# Antibody Fv variants against ribosomal protein eL31

Target, large ribosomal subunit protein eL31 from the TACK group: MKDKGKEKSREVELTIPLKIARRKKPSWKRSEKAVKFLREFVMKNFKGYEVKIAPEVSNYIWSRGNENPPRKIKVTVIPDEEDKTALVKLPESD

Starting Fv, numbered sequentially along each chain: VH: EVQLQQSGAELVKPGASVKLSCTASGFDIAYPFMHWVKQRPEQGLEWIGRIWAKVGFTKYDPKFQGKATITADTSSNTAYLQLSSLTSEDTAVYYCARGNHLSYWGQGTTLTVSS VL: DIVLTQSQKFMSTSVGDRVSVTCKASQNIGKYLAWYQQKPGQSPKALIYSASKRHSGVPDRFTGSGSGTDFTLTISNVQSEDLAEYFCQQSYSSPDTFGGGTKLEIK

This is the structural model for those sequences.
Amino acid sequence: MKDKGKEKSREVELTIPLKIARRKKPSWKRSEKAVKFLREFVMKNFKGYEVKIAPEVSNYIWSRGNENPPRKIKVTVIPDEEDKTALVKLPESD
Amino acid sequence: EVQLQQSGAELVKPGASVKLSCTASGFDIAYPFMHWVKQRPEQGLEWIGRIWAKVGFTKYDPKFQGKATITADTSSNTAYLQLSSLTSEDTAVYYCARGNHLSYWGQGTTLTVSS
Amino acid sequence: DIVLTQSQKFMSTSVGDRVSVTCKASQNIGKYLAWYQQKPGQSPKALIYSASKRHSGVPDRFTGSGSGTDFTLTISNVQSEDLAEYFCQQSYSSPDTFGGGTKLEIK
Repeated sequence: MKDKGKEKSREVELTIPLKIARRKKPSWKRSEKAVKFLREFVMKNFKGYEVKIAPEVSNYIWSRGNENPPRKIKVTVIPDEEDKTALVKLPESD
Repeated sequence: EVQLQQSGAELVKPGASVKLSCTASGFDIAYPFMHWVKQRPEQGLEWIGRIWAKVGFTKYDPKFQGKATITADTSSNTAYLQLSSLTSEDTAVYYCARGNHLSYWGQGTTLTVSS
Repeated sequence: DIVLTQSQKFMSTSVGDRVSVTCKASQNIGKYLAWYQQKPGQSPKALIYSASKRHSGVPDRFTGSGSGTDFTLTISNVQSEDLAEYFCQQSYSSPDTFGGGTKLEIK
């Protein structure tokens, strides 16, 4: 996990390695496991928050089919203490 | 109940440094964000920066870069604001605030820099 | 830096009235606009986040509206305890910036 230093003040931009999920068996579940790993990673870092993954993030991970997720993904995470949610979006999304 | 208790008023001389504290109860400061805000009567409110205490990531207003250092100690549930090379322009009330929406504010710490 | 302009520094109203405090951003900030209330001698208190969402415990007579560059905090049925200074604040781009404030006086 790395802080890029370019995110808005109320968000954090994270680059999350998905390599472990790409190696998991069975190979036809790699993209599914990548999304699950992403969710778990964010849950661990935002304890007490419900993680909401925007559809664009899932679509990006699945964009090359079920077996070829990206090796890493850059996301923007927006915590909300009023709703107790952590929204996960692609960077530069509105 | 969520509460932010800030350290007491400070009277310091120009050129010195000071470290202000903000202790949280009712929530874990490891999980984002803690902010510091400066208030002067004629200059209004100025955001200094924020910290994601779990990993130590900070972001500052550039005009406070080099002046302010934000740290946190998650074991004591306390955030800190250190101000260096103090001048009369640093005389202000300093607030800590919790969360992405600044949902809770501390009571403020008055810093007076006087010769 | 994004400049927030609150063009009215002082406003005077009466209990029961409806008053609107405005805030104009120097660029499009979407809905990344918040409103805070500061009563004399107190810390700021959060009122509105995301342009129009009320914080928990904030009376429904406080309403935020707008997006982009033009934002309004509307206080309907003004009460005597609403005597305060009101600040807008943007969180779209670092650094966060605040408006200059609008002091509301109650006759």

All structures and effects on binding below were predicted by computer, and none was measured in the laboratory.

1. The variant was heavy-chain V55→Y/heavy-chain N100→V/light-chain S56→T. V55 had touched target M1, N100 had hydrogen-bonded to target R10, P79 and E81, and S56 to target E82. Predicted binding was much weaker than for the starting design, which remained the current lead. No reliable complex emerged. Valine cannot make asparagine's side-chain hydrogen bonds, a plausible cost, although the changes were not separated.

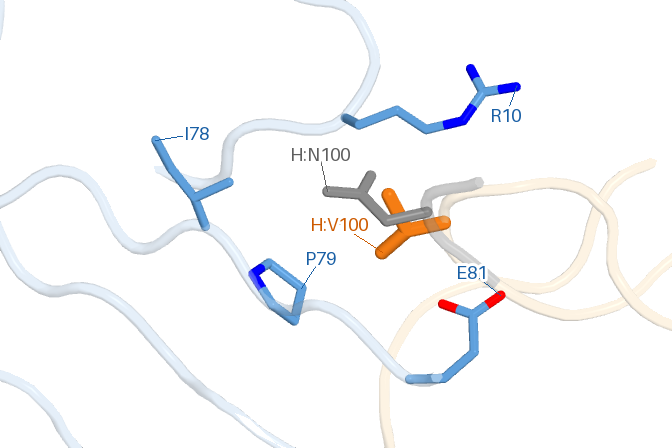
Heavy-chain N100→V beside target R10, P79 and E81, with the old side chain gray, the new one orange and target residues blue. Dashes in these pictures mark polar contacts in a single prediction; a bond that most other predictions lack is treated as absent in the text.

2. The variant was heavy-chain F33→W/S103→R. F33 had rested against target R10, V12 and P79, while S103 had hydrogen-bonded to target E81 and E82. The pair was predicted to diminish binding sharply and was dropped. The Fv could not be placed with confidence. Both replacements were larger, so crowding may have outweighed any attraction between arginine and the glutamates.

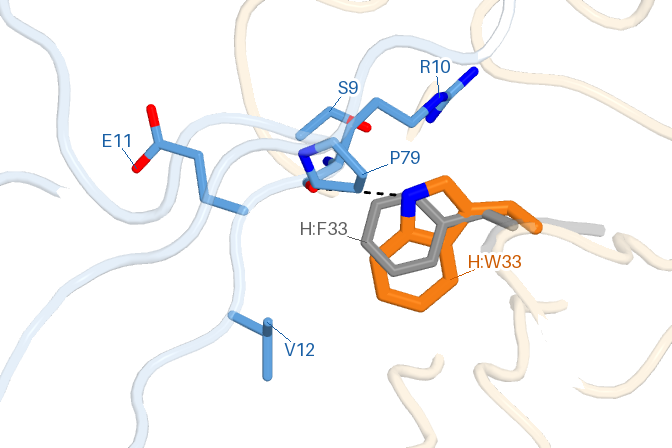
Heavy-chain F33→W beside target R10, V12 and P79.

3. The variant was heavy-chain Y31→F/light-chain S91→G. Y31 had lain along target N45, F46 and K47, and S91 against target R10. Predicted binding was about the same, and the current lead stayed. F31 kept the tyrosine's contacts, suggesting that the hydroxyl was dispensable. G91 only grazed target R10, and light-chain S56 lost its hydrogen bonds to target E82 without evident cost.

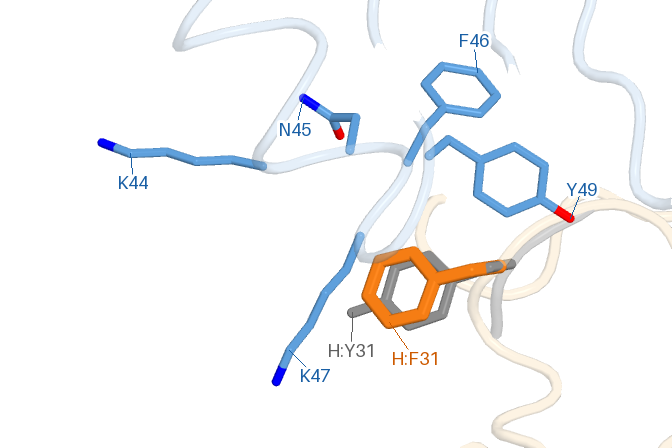
Heavy-chain Y31→F beside target N45, F46 and K47.

4. The variant was heavy-chain L102→E. The leucine had made only marginal contact with target R10 and E81. Predicted binding fell steeply, so the change was discarded. No dependable pose was found. Although target R10 offered a positive charge, the new carboxylate would also have approached the acidic target stretch D80–D83, making repulsion a likely explanation.

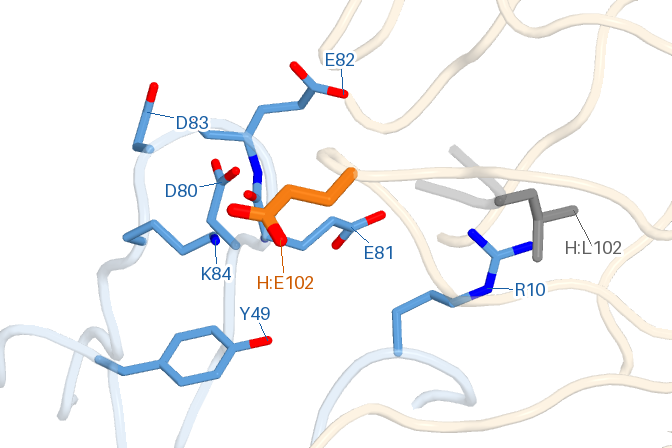
Heavy-chain L102→E overlaid on the earlier pose, near target R10 and D80–D83.

5. The variant was heavy-chain K54→R/L102→F. K54 had hydrogen-bonded to target N45, and L102 had brushed target R10 and E81. Predicted binding was stronger, and this variant became the current lead. R54 preserved the bond to target N45, and F102 made fuller contact with target R10, while light-chain S56 lost its backbone bond to target E82. Arginine's broader hydrogen-bonding group or the added ring could have helped.

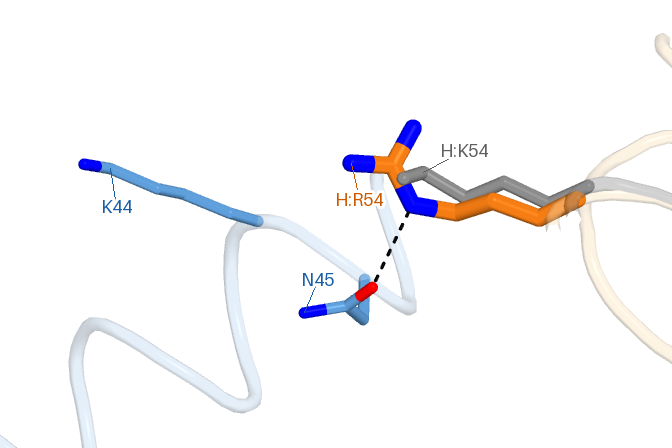
Heavy-chain K54→R beside target K44 and N45.

6. The variant was heavy-chain R54→T/heavy-chain S103→Y/light-chain D96→L. R54 had hydrogen-bonded to target N45 and S103 to target E81 and E82; D96 had bonded to target S9 and formed a salt bridge with target R10. Far weaker predicted binding left the current lead in place. The modelled complex was too uncertain to read. Leucine could not have sustained the salt bridge, but the shorter threonine or bulkier tyrosine may also have mattered.

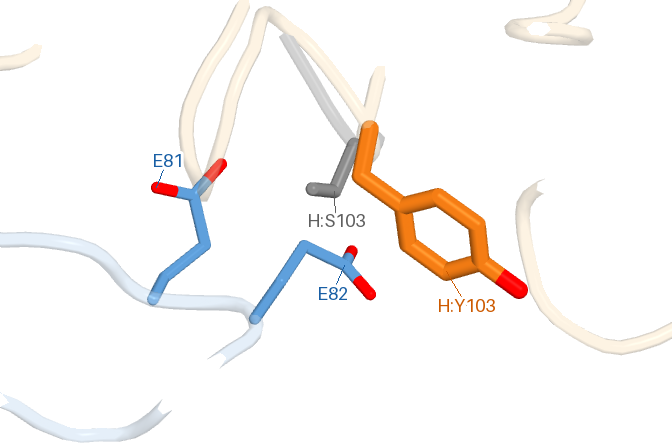
Heavy-chain S103→Y overlaid on the earlier pose, near target E81 and E82.

7. The variant was heavy-chain P32→V, in CDR-H1. In the current lead, the proline had only skimmed target Y49. This change was predicted to boost binding greatly and was carried forward. V32 itself scarcely reached target E81, but the pose shifted. Heavy-chain W52 left target L14, met target Y49 and gained a hydrogen bond to the backbone of target N45. Removing proline's backbone constraint may have let the loops settle better, despite bringing heavy-chain R50 near the like-charged target R10.

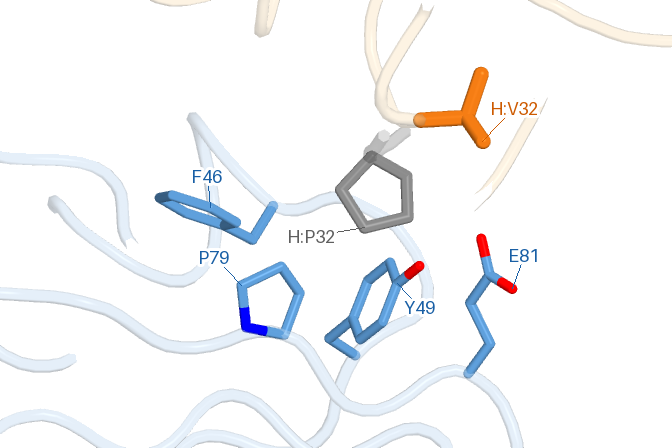
Heavy-chain P32→V beside target F46, Y49, P79 and E81.

8. The variant was light-chain Y92→S, in CDR-L3. The tyrosine had leaned against target K8. Predicted binding was essentially unchanged, and the change was not kept. S92 made a backbone-to-backbone hydrogen bond with target K8, while light-chain S91 traded a bond to target S9 for one to target E7. These polar contacts may have offset the missing ring.

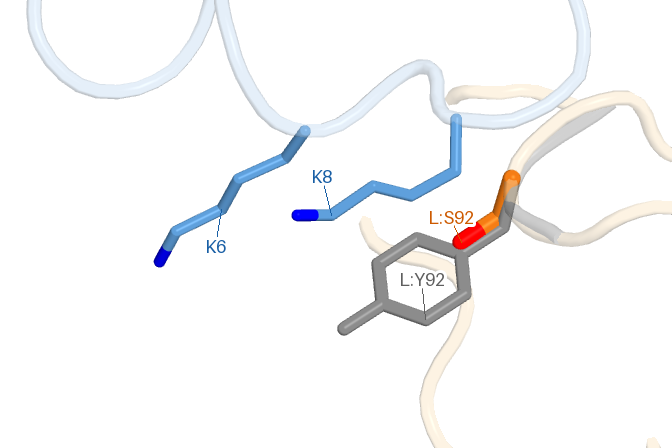
Light-chain Y92→S beside target K6 and K8.

9. The variant was heavy-chain V32→I/heavy-chain F57→E/light-chain Y32→D. V32 had grazed target E81, F57 had covered target V12 and E13, and light-chain Y32 had contacted target D3, K6, E7 and K8. Together they were predicted to boost binding, giving a new current lead. I32 sat more fully against target E81. E57 kept contact with target V12 and hydrogen-bonded to the backbone of target E13, despite their like charges. Light-chain D32 had no stable partner. Heavy-chain Y31 gained a backbone bond to target Y49, and heavy-chain R50 no longer lay close to target R10. The benefit could not be assigned to one change.

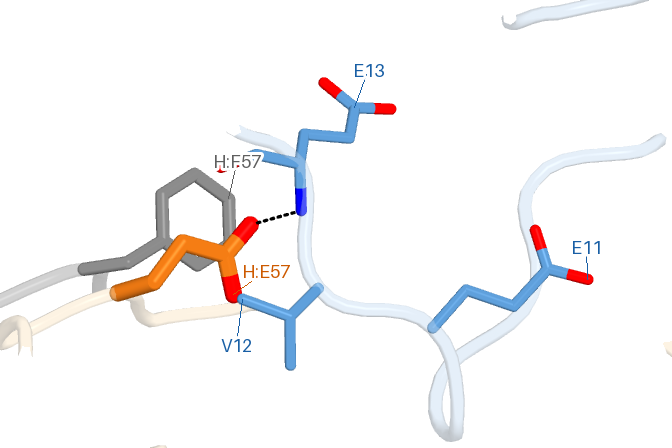
Heavy-chain F57→E beside target E11, V12 and E13.

10. The variant was heavy-chain R54→L/heavy-chain F102→D/light-chain D96→E. R54 had bonded to target N45 near target K44, F102 had lightly touched target R10, and D96 had engaged target S9 and R10. Predicted binding was much weaker, and the set was rejected. No trustworthy pose remained. An acid at heavy-chain 102 echoed variant 4, though losing the arginine's hydrogen bond or lengthening the salt-bridging side chain could also have contributed.

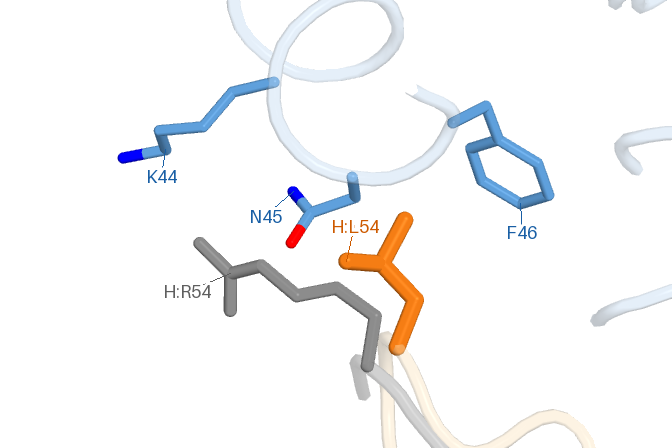
Heavy-chain R54→L overlaid on the earlier pose, near target K44, N45 and F46.

11. The variant was heavy-chain F33→E/light-chain Y92→F/light-chain S94→P. F33 had contacted target R10, E11, V12 and P79. Y92 had hydrogen-bonded to target K6 and K8, and S94 had paired backbones with target E7. The combination was predicted to diminish binding severely and was set aside. Its placement was unresolved. Possible causes included a charge against the nonpolar target V12 and P79, and proline's lack of a backbone NH.

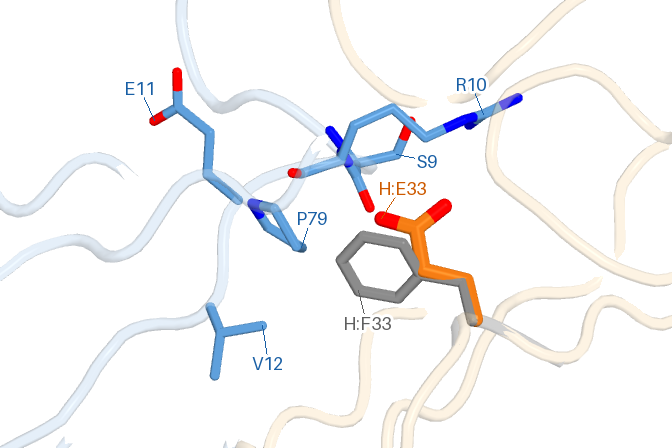
Heavy-chain F33→E overlaid on the earlier pose, near target R10, V12 and P79.

12. The variant was heavy-chain F102→L, restoring the starting residue. The phenylalanine had been at the edge of contact with target R10. Predicted binding held level, and the current lead retained F102. Leucine touched target R10 just as lightly, and heavy-chain F33 lost contact with target E11. Either hydrophobic residue seemed adequate. This hinted that heavy-chain R54 had helped in variant 5, though the pose had since moved.

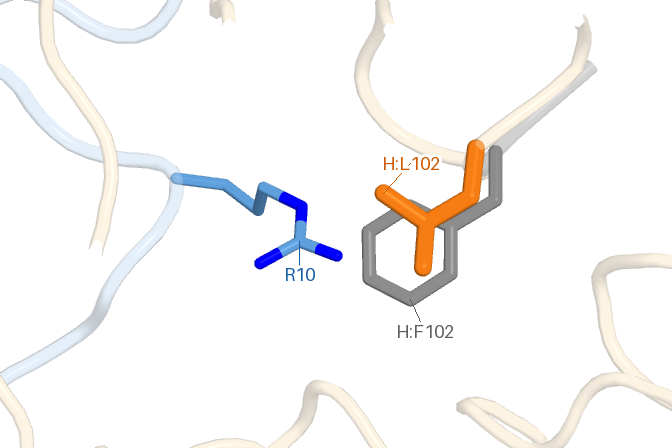
Heavy-chain F102→L beside target R10.

13. The variant was heavy-chain I32→D/light-chain S93→R. I32 had rested on target E81, and S93 had brushed target G5, K6 and E7. Predicted binding was weaker, so neither change was adopted. R93 met target G5, while heavy-chain D32 put a negative charge beside target E81. Heavy-chain Y31 lost its bond to target Y49, and heavy-chain N100 its packing against target R10. Repulsion from the aspartate was a plausible cause, but was not isolated.

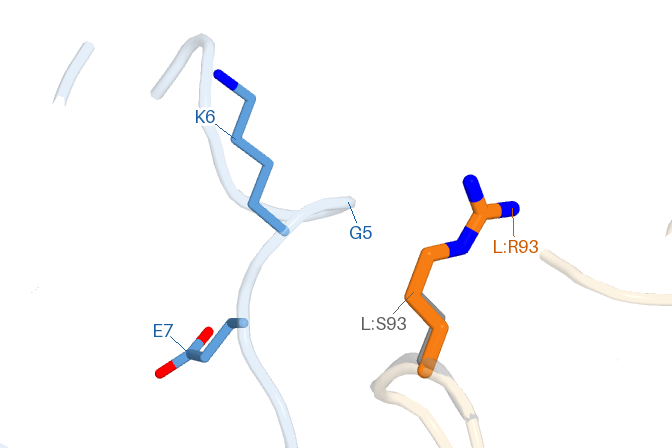
Light-chain S93→R beside target G5, K6 and E7.

14. The variant was heavy-chain W52→L/light-chain Y92→M. W52 had spanned target V12, F46, Y49 and P79 and bonded to the backbone of target N45; Y92 had bonded to target K6 and K8. A large drop in predicted binding ruled the pair out. L52 reached only target V12 and F46, M92 hardly met target K8, and heavy-chain E57 lost its bond to target E13. Since serine had been tolerated at light-chain 92 in an earlier lead, the missing indole was the likelier cause.

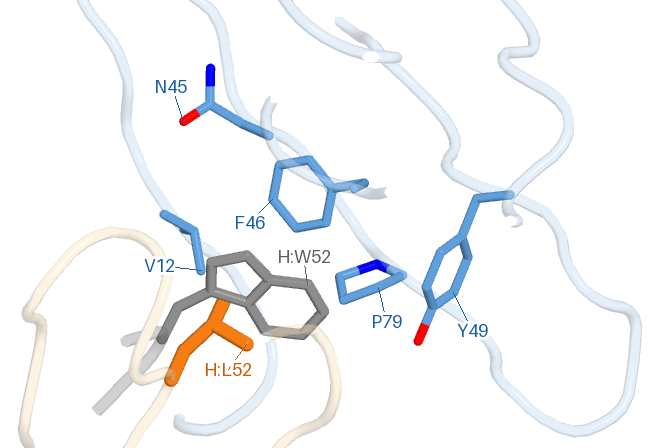
Heavy-chain W52→L beside target V12, N45, F46, Y49 and P79.

15. The variant was heavy-chain E57→Q. The glutamate had touched target V12 and bonded to the backbone of target E13, close to that residue's negative charge. Predicted binding was comparable, and the current lead stood. Glutamine kept both interactions and removed the like-charge pairing, suggesting that charge mattered little here.

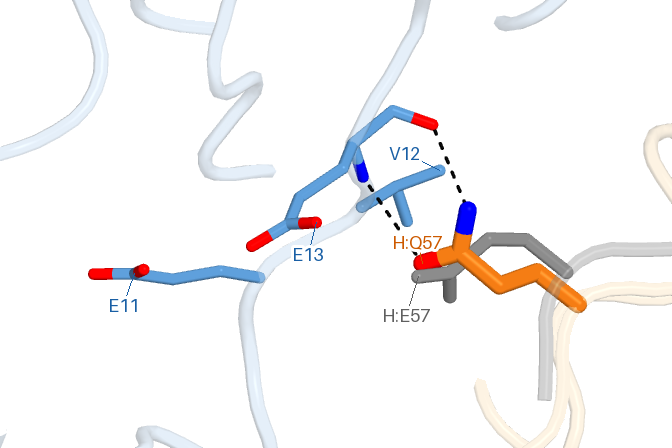
Heavy-chain E57→Q beside target V12 and E13.

16. The variant was light-chain S91→Y. The serine had made glancing contact with target S9 and R10. There was no appreciable difference in predicted binding, and the change was not retained. Y91 lay against target R10, and light-chain Y49 and K53 gained polar contacts with target E82, but heavy-chain N100 lost a hydrogen bond to target E81. The gains and loss may have cancelled.

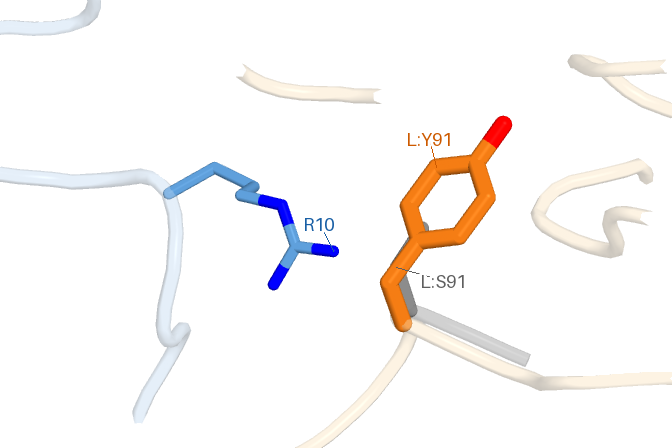
Light-chain S91→Y beside target R10.

The best design was variant 9, with far stronger predicted binding than the start. It carried heavy-chain P32→I/K54→R/F57→E/L102→F and light-chain Y32→D.

Final sequence: VH: EVQLQQSGAELVKPGASVKLSCTASGFDIAYIFMHWVKQRPEQGLEWIGRIWARVGETKYDPKFQGKATITADTSSNTAYLQLSSLTSEDTAVYYCARGNHFSYWGQGTTLTVSS VL: DIVLTQSQKFMSTSVGDRVSVTCKASQNIGKDLAWYQQKPGQSPKALIYSASKRHSGVPDRFTGSGSGTDFTLTISNVQSEDLAEYFCQQSYSSPDTFGGGTKLEIK

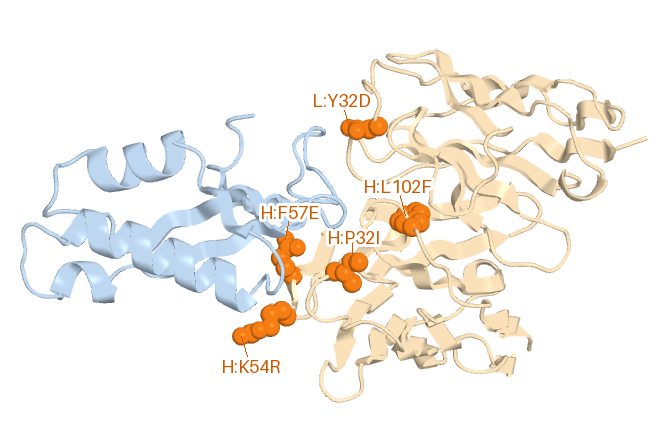
The final complex, with the target pale blue, the Fv pale orange and side chains differing from the start shown as orange spheres.

The predictions favored aromatic cover for the target surface around V12, F46 and P79, supplied by heavy-chain F33 and W52, with heavy-chain Y31 (or phenylalanine) along target N45–K47. Polar contacts surrounded this patch. Light-chain D96 paired with target R10, heavy-chain R50 bonded to the backbone of target S9 and E11, heavy-chain N100 linked target R10, P79 and E81, and heavy-chain R54 bonded to target N45. Support for keeping heavy-chain F33, W52, R54 and N100 and light-chain D96 came from contacts and combined changes, so their individual importance remained inferred.

The clearest predicted gain came from replacing heavy-chain P32 with valine, and isoleucine also suited that position. Heavy-chain 102 accepted leucine or phenylalanine, heavy-chain 57 glutamate or glutamine, and light-chain 91 both small and large side chains. The predictions argued against an acid at heavy-chain 102 and probably at heavy-chain 32, both near target E81. More tentatively, they disfavored shrinking heavy-chain W52, enlarging or charging heavy-chain F33, adding bulk at heavy-chain 103 and disturbing the salt bridge to target R10.